A nanobody loop against a DUF304 domain

How does a single loop hold on to a surface that is both charged and greasy? That was the problem posed by this site on a DUF304 domain-containing protein from a Saprospiraceae bacterium, where a helix bearing arginines and polar side chains lay beside a leucine-rich strand. Every structure and every effect on binding described here was a computer's prediction, and none was measured.

The target sequence: MEPIVYTTPAILWDGAKQLPGQLVLRETELHFHPDTFQKSHLSLIIRLREIDLLEEYLVFDLARNGLRIGSRGQKADLFVMEEVTAFRRALQEQLSRLI

The starting nanobody: QVQLQESGGGLVQAGGSLRLSCAASGGTISDYNMAWFRQAPGKAREFAAGIFWSDGSTDYEDSVKGRFTISRDNAKNTMYLQMNSLKPEDTAVYYCAANDFPDIKGLRNSVLYDYWGKGTQVTVSS

Predicted complex (target, then binder):
């Protein structure tokens, strides 16, 4: 298993519902793990080499603490986290070494 | 944080030349990898040319290679795109972009860039 580069508590949007968990950046992959065991089937793996969209966004038109991550064309996952710019920069640093 | 402003766009006949400028403030361009991206109407934004921070080496999209030259003038804190032998297909909004990652693999992917200009329109008439 690759070492963890950065990790943060985060919310993943599942339609209109909020799914709290941990967003874990590794050297070549990004992993999301829901906080509750009952939702572990909703874990997500994004391969860094497949990322083609990375944007901060306003959550509820109020706080810029959202991060939109797209991969393999039209996929975009919407995350919310406290230190969004720090996470985005850490992710971009790993991307800069791969792509 | 570095701020980028493009200039030099305009209307030109096919076969003509333009030089685009990307002036930087709030940061020193020699500390950044820099690139020009372009977006034609109805198309995705695409890489045109880039220059590595580390050694100043360059990369060009195949469709512009031999016609476009990227350069920078550190004394003026400005990057340039010299565009020669322009074709109607070169019509687009041109954006300059920068990132400050020291060991990047390549210049072409727009997700690598934090700092963007507002763009300058280039129109090539037949």

Numbering runs sequentially along each chain, without an antibody scheme. The target ends at Ile99, so every residue numbered 100 or higher is the nanobody's. The nanobody met the target through its third hypervariable loop, CDR3, and a script chose the swaps, applying each set to the running best.

The first round changed phenylalanine 101 to aspartate and aspartate 114 to valine. Phe101 had rested on the target's Arg89, Gln92, Glu93 and Ser96, while Asp114 had formed salt bridges with Arg88 and Arg89 and a hydrogen bond to Gln92. Predicted affinity decreased sharply. The variant could not be placed reliably, though a new acid near Glu93 and a lost charge pairing were both plausible costs.

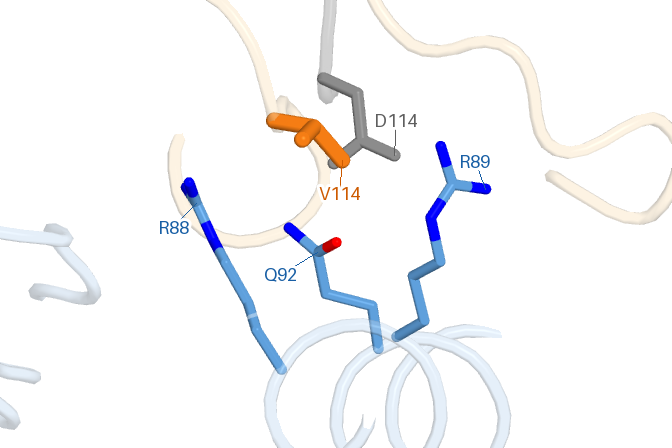
Aspartate 114 to valine near Arg88, Arg89 and Gln92, with the old side chain gray, the new one orange and target residues blue. The close-ups each come from a single predicted structure, whose polar contacts are dashed; a bond that most other predictions lack is treated as absent in the text.

Round two swapped aspartate 100 to glycine and leucine 112 to phenylalanine. Asp100 had paired with Arg89, and Leu112 had nestled against Leu95, Ser96 and Ile99. Predicted binding was much weaker, with no trustworthy arrangement of the complex. Glycine gave up the salt bridge, and the rigid ring may have fitted poorly where leucine had been.

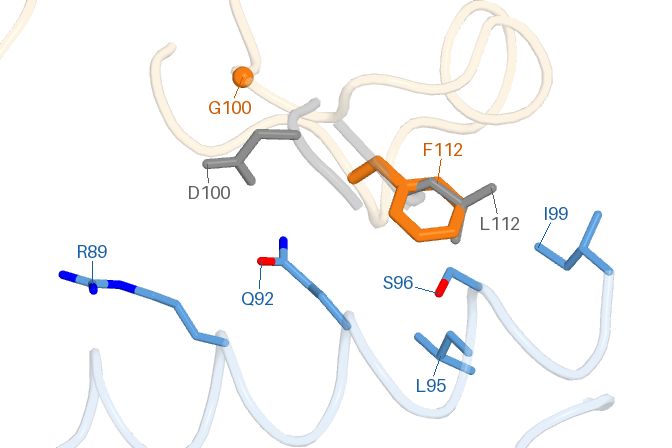
Leucine 112 to phenylalanine and aspartate 100 to glycine, with the target's Arg89, Leu95, Ser96 and Ile99.

Next came aspartate 100 to threonine, aspartate 103 to asparagine and asparagine 109 to leucine. Asp100 had held Arg89, Asp103 had only grazed Ser96, and Asn109 had leaned on Ile99. Predicted binding was reduced. The docking was uncertain, but removing negative charge from a loop facing arginines may have hurt.

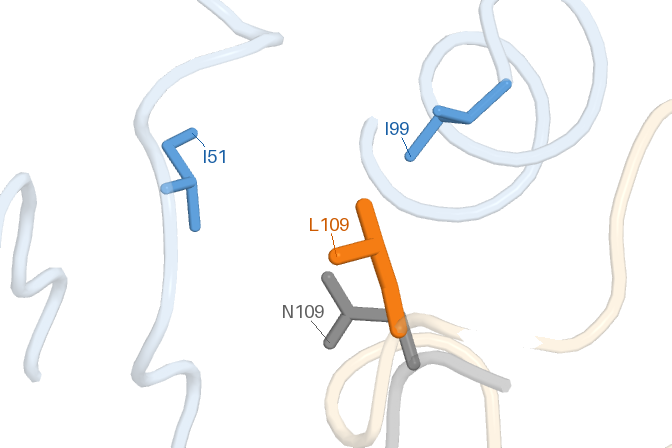
Asparagine 109 to leucine beside the target's Ile51 and Ile99.

Round four changed isoleucine 104 to tryptophan, valine 111 to tyrosine and leucine 112 to isoleucine. Ile104 had touched Ser96, and Leu112 the end of the helix. Val111 had lain along Asp52, Leu53 and Leu54, its backbone bonded to Gln92. The variant was predicted to bind far more weakly and found no dependable position. Large rings in place of compact side chains may have crowded the interface.

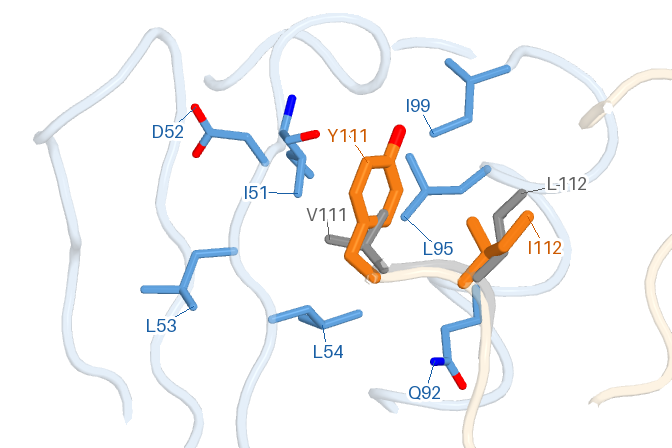
Valine 111 to tyrosine and leucine 112 to isoleucine, laid onto the earlier pose near the target's Ile51 to Leu54, Gln92 and Leu95.

The fifth round took leucine 112 to phenylalanine and tyrosine 113 to phenylalanine. Leu112 had sat against Leu95, Ser96 and Ile99, whereas Tyr113 had just brushed Gln92. Predicted affinity decreased greatly, and the binding geometry was unresolved. Since Tyr113 lost only a hydroxyl, suspicion fell on position 112, although neither swap was tested alone.

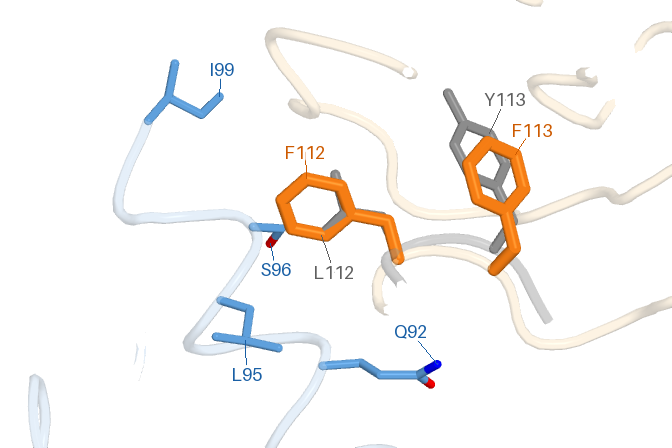
Leucine 112 to phenylalanine and tyrosine 113 to phenylalanine, with the target's Gln92, Leu95, Ser96 and Ile99.

Round six paired asparagine 109 to tyrosine with leucine 112 to glycine. Both original residues had touched Ile99, and the leucine also Leu95 and Ser96. Predicted binding was greatly reduced, leaving no credible model of the contacts. Glycine presumably emptied a space that leucine had filled, and the tyrosine's part was unknown.

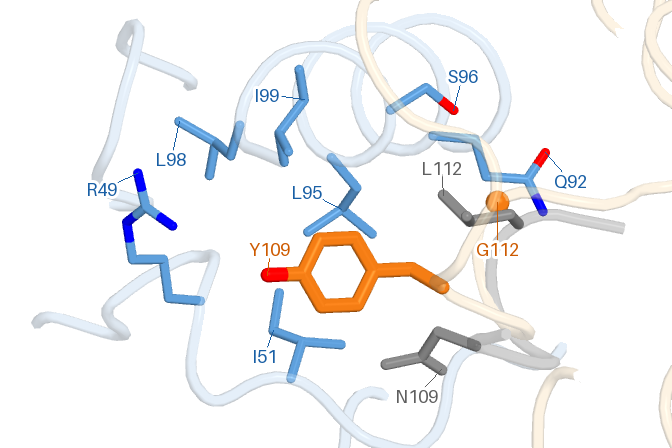
Asparagine 109 to tyrosine and leucine 112 to glycine, near the target's Arg49, Ile51, Leu95 and Ile99.

In round seven the swaps were isoleucine 104 to valine, lysine 105 to proline and aspartate 114 to tryptophan. Ile104 had met Ser96, and Asp114 had engaged Arg88, Arg89 and Gln92. Lys105 had made a backbone hydrogen bond with Ser96 and lain against Arg97 and Leu98. Predicted binding was weaker. Val104 scarcely reached Ser96, Pro105 touched Ile99, and Trp114 spread over Thr85, Arg88, Arg89 and Gln92. Proline has no backbone NH to donate and tryptophan no charge, so the new packing probably did not repay the lost polar bonds.

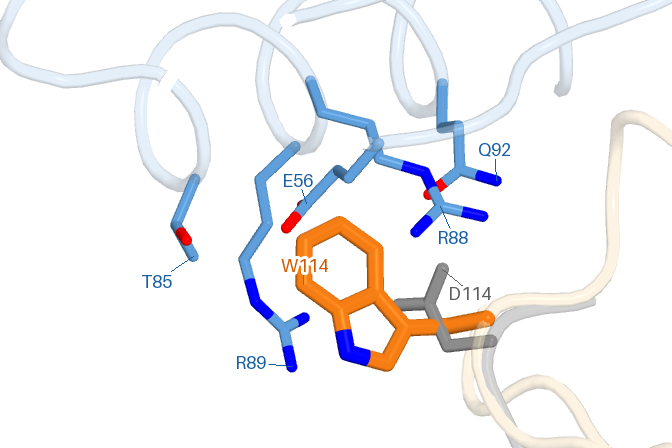
Aspartate 114 to tryptophan among the target's Glu56, Thr85, Arg88, Arg89 and Gln92.

Round eight changed aspartate 100 to leucine and aspartate 114 to threonine, the acids that had paired with Arg89 and, for Asp114, with Arg88 too. Predicted affinity decreased steeply. No convincing complex emerged, perhaps because the arginines had lost both acidic partners at once.

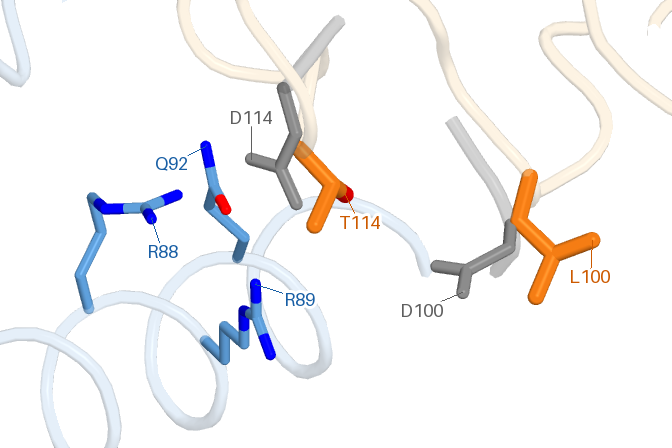
Aspartate 114 to threonine and aspartate 100 to leucine, facing the target's Arg88, Arg89 and Gln92.

Round nine tried isoleucine 104 to valine, at the Ser96 contact, and valine 111 to isoleucine, against Asp52, Leu53 and Leu54. Predicted binding was improved, and this became the running best. Val104 still met Ser96, while Ile111 kept the strand contacts and the backbone bond to Gln92 and now reached Ile51. Lys105 also gained a hydrogen bond to the backbone of Leu98. A slightly snugger fit may have explained the gain, but the two swaps could not be separated.

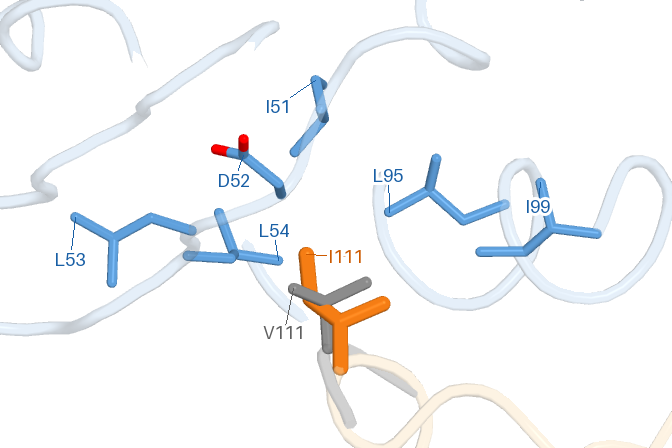
Valine 111 to isoleucine beside the target's Ile51 to Leu54, Leu95 and Ile99.

On that design, round ten changed lysine 105 to glutamine and asparagine 109 to valine. Lys105 had bonded to the backbones of Ser96 and Leu98 and rested on Leu98 and Ile99, though near the like charge of Arg49. Asn109 had touched Ile99. The variant was predicted to bind more weakly. Gln105 kept only the Ser96 bond, and Val109 stayed on Ile99, but Val104 lost Ser96 and Leu112 lost Ile99. The loosened grip on the helix end apparently outweighed any relief from repulsion.

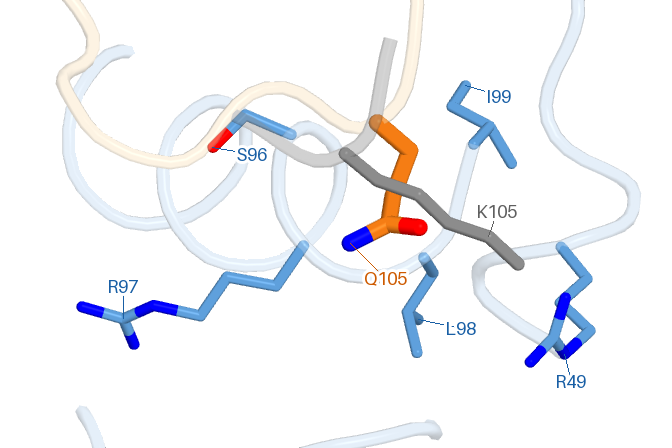
Lysine 105 to glutamine near the target's Arg49 and Ser96 to Ile99.

Round eleven brought aspartate 100 to leucine, phenylalanine 101 to methionine and valine 104 to proline. These positions had supplied the Arg89 salt bridge, the ring lying along the helix and a contact with Ser96. Predicted binding was far weaker, and the nanobody's placement was doubtful. The lost charge or a proline-constrained loop could have been responsible.

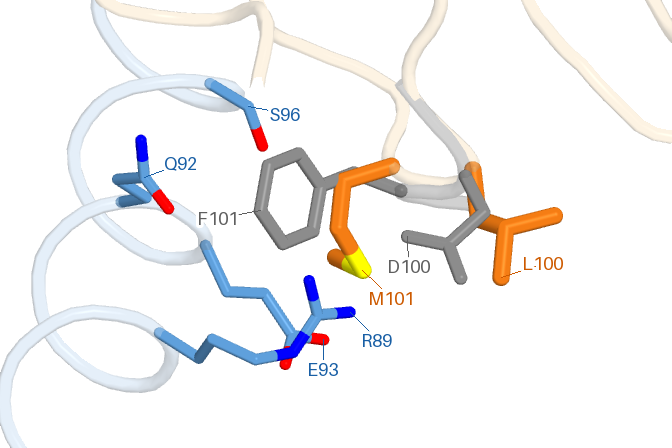
Phenylalanine 101 to methionine and aspartate 100 to leucine, laid onto the earlier pose by the target's Arg89, Gln92, Glu93 and Ser96.

Round twelve swapped aspartate 100 to histidine and phenylalanine 101 to tyrosine. Both old residues had touched Arg89, and the ring also Gln92, Glu93 and Ser96. Predicted affinity decreased by a wide margin. Without a reliable structure the cause stayed open, but histidine could not supply the acid's negative charge.

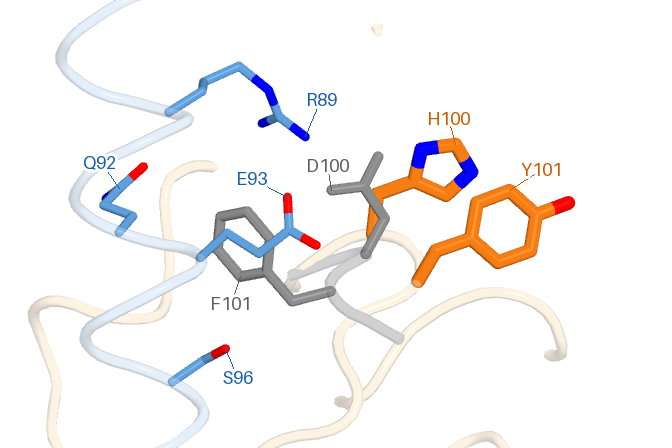
Phenylalanine 101 to tyrosine and aspartate 100 to histidine, laid onto the earlier pose by the target's Arg89, Gln92, Glu93 and Ser96.

Round thirteen changed phenylalanine 101 to asparagine and aspartate 114 to glycine. The ring had covered the helix from Arg89 to Ser96, and the acid had bound Arg88, Arg89 and Gln92. Predicted affinity increased, making this the running best. The nanobody shifted. Asn101 lay against Arg89 and hydrogen-bonded to Gln92, Gly114 bonded backbone to backbone with Glu56, and Asp100 gained a salt bridge with Arg88. Val104 reached Gln92, while Lys105 left Arg49 and lost its bonds to Ser96 and Leu98, and Asp103 came near the like-charged Glu93. The smaller residues may together have let the loop reseat, with Asp100 and Asn101 taking over Asp114's partners.

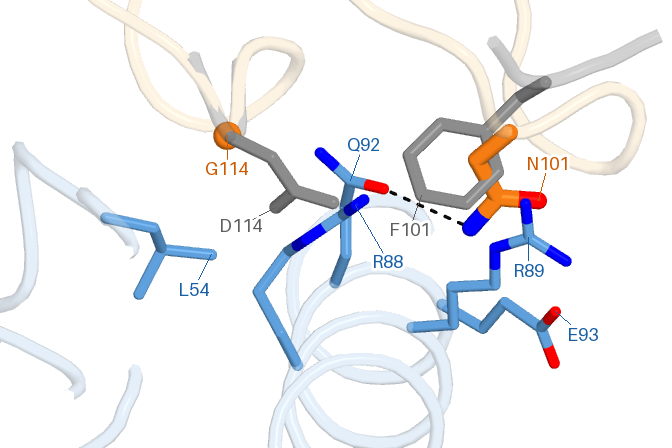
Phenylalanine 101 to asparagine and aspartate 114 to glycine, with the old binder laid onto the new pose near the target's Leu54, Arg88, Arg89 and Gln92.

From there, round fourteen took asparagine 109 to arginine, serine 110 to arginine and isoleucine 111 to valine. Asn109 had touched Ile99, and Ser110 had bonded to the backbone of Asp52. Ile111 had contacted Ile51, Asp52, Leu95 and Ile99, with a backbone bond to Gln92. Predicted binding was stronger, and all three swaps entered the running best.

The pose moved again. Arg109 hydrogen-bonded to the backbones of Leu48, Arg49 and Ile51 and lay against Arg49 and Leu95. Arg110 found no lasting partner, and Val111 sat on Ile51, Asp52 and Leu53. Lys105 met Glu93 and regained a backbone bond to Ser96, though close to the positive Arg97, while Gly114 and Tyr115 let go of Glu56 and Tyr115 of Arg88. Arg109 seemed the likeliest contributor, since its long side chain can deliver several hydrogen-bond donors to exposed carbonyls.

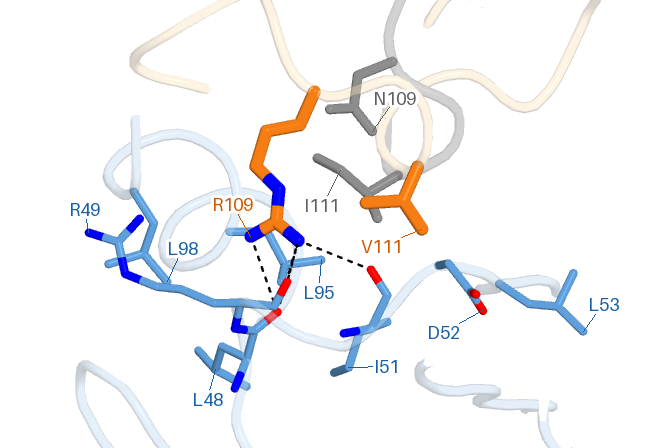
Isoleucine 111 to valine and asparagine 109 to arginine, with the target's Leu48, Arg49, Ile51 to Leu53 and Leu95.

Round fifteen changed valine 104 to alanine and arginine 109 to leucine. Val104 had rested on Gln92 and Ser96, and Arg109 had held the backbone around Arg49. Predicted binding was sharply reduced. In a shifted pose, Ala104 made no persistent contact, Leu109 touched only Ile99, and Asn101 lost Arg89. Lys105 traded packing against Glu93 for Ser96, and Arg110 bonded to the backbone of Asp52. Leucine's side chain cannot donate hydrogen bonds, which probably mattered, although the shortened residue at 104 may have shared the blame.

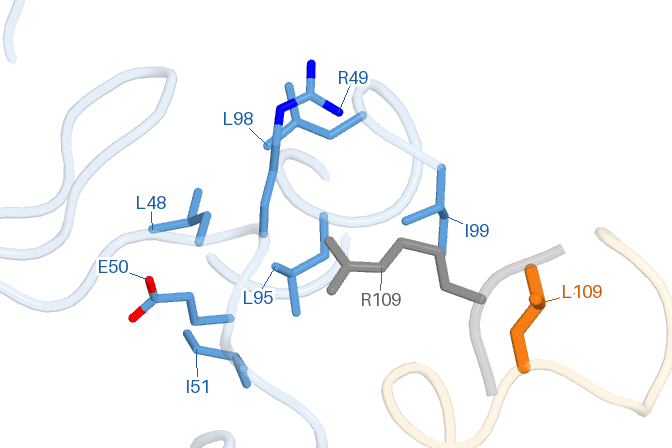
Arginine 109 to leucine near the target's Leu48 to Ile51, Leu95 and Ile99.

Round sixteen swapped aspartate 100 to glutamate and valine 111 to glycine. Asp100 had paired with Arg88 and bonded through its backbone to Arg89, and Val111 had covered Ile51, Asp52 and Leu53. The variant was predicted to bind much more weakly, with no well-defined position. Keeping the charge was not enough, perhaps because glutamate was too long or because glycine left the strand bare.

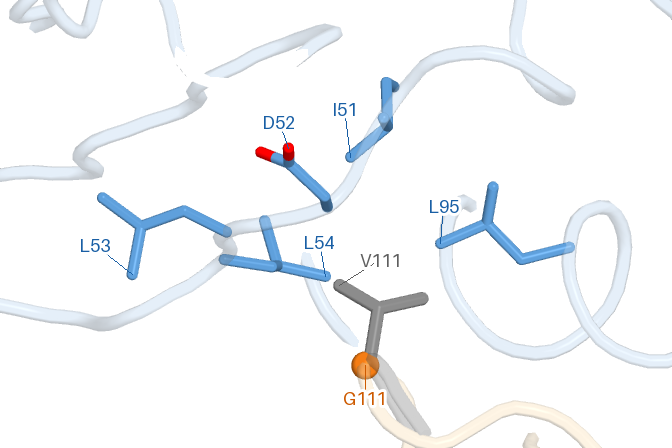
Valine 111 to glycine, laid onto the earlier pose beside the target's Ile51 to Leu54 and Leu95.

Round seventeen changed arginine 109 to tryptophan and leucine 112 to isoleucine. Arg109 had bonded to Leu48, Arg49 and Ile51, while Leu112 had lain on Gln92 and Ser96 with a backbone bond to Gln92. Predicted affinity decreased heavily, and the complex could not be modelled with confidence. Tryptophan was unlikely to reproduce arginine's hydrogen bonds, and isoleucine's earlier branching may have fitted poorly.

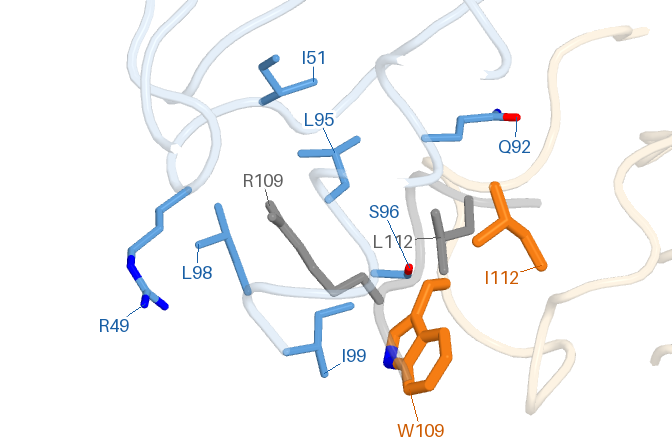
Arginine 109 to tryptophan and leucine 112 to isoleucine, with the target's Arg49, Ile51, Gln92, Leu95 and Ser96.

The best design overall was the one from round fourteen, with a confidently modelled interface and far stronger predicted binding than the start. It differed by Asn101, Val104, Arg109, Arg110 and Gly114, position 111 having returned to valine.

The final sequence: QVQLQESGGGLVQAGGSLRLSCAASGGTISDYNMAWFRQAPGKAREFAAGIFWSDGSTDYEDSVKGRFTISRDNAKNTMYLQMNSLKPEDTAVYYCAANDNPDVKGLRRRVLYGYWGKGTQVTVSS

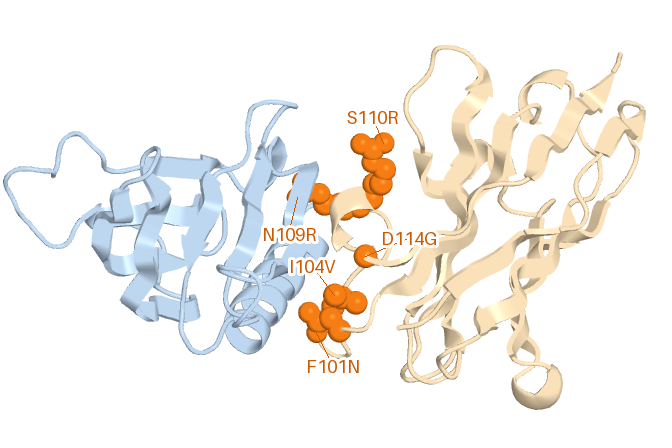
The final complex, with the target pale blue, the nanobody pale orange and side chains that differ from the start as orange spheres.

What did this target want? Because swaps always came in groups, each preference remained an inference. Along the helix, the predictions favored aspartate at nanobody position 100 facing Arg88 and Arg89, and a small, neutral hydrogen-bonding residue at 101 for Gln92, accompanied by glycine at 114. They favored valine at 104 and leucine at 112 against Gln92 and Ser96, and lysine at 105 near the helix end. Beside the helix, they favored arginine at 109 for the backbone of Leu48, Arg49 and Ile51, and valine or isoleucine at 111 on the strand. Arg110 showed no clear role.

The predictions argued against replacing Asp100, Lys105 or Leu112, even with close relatives, since every variant that did so lost ground. They also disfavored large rings at 104, 109 and 111, proline at 104 or 105, and trimming 104 or 111 until it could no longer reach the target.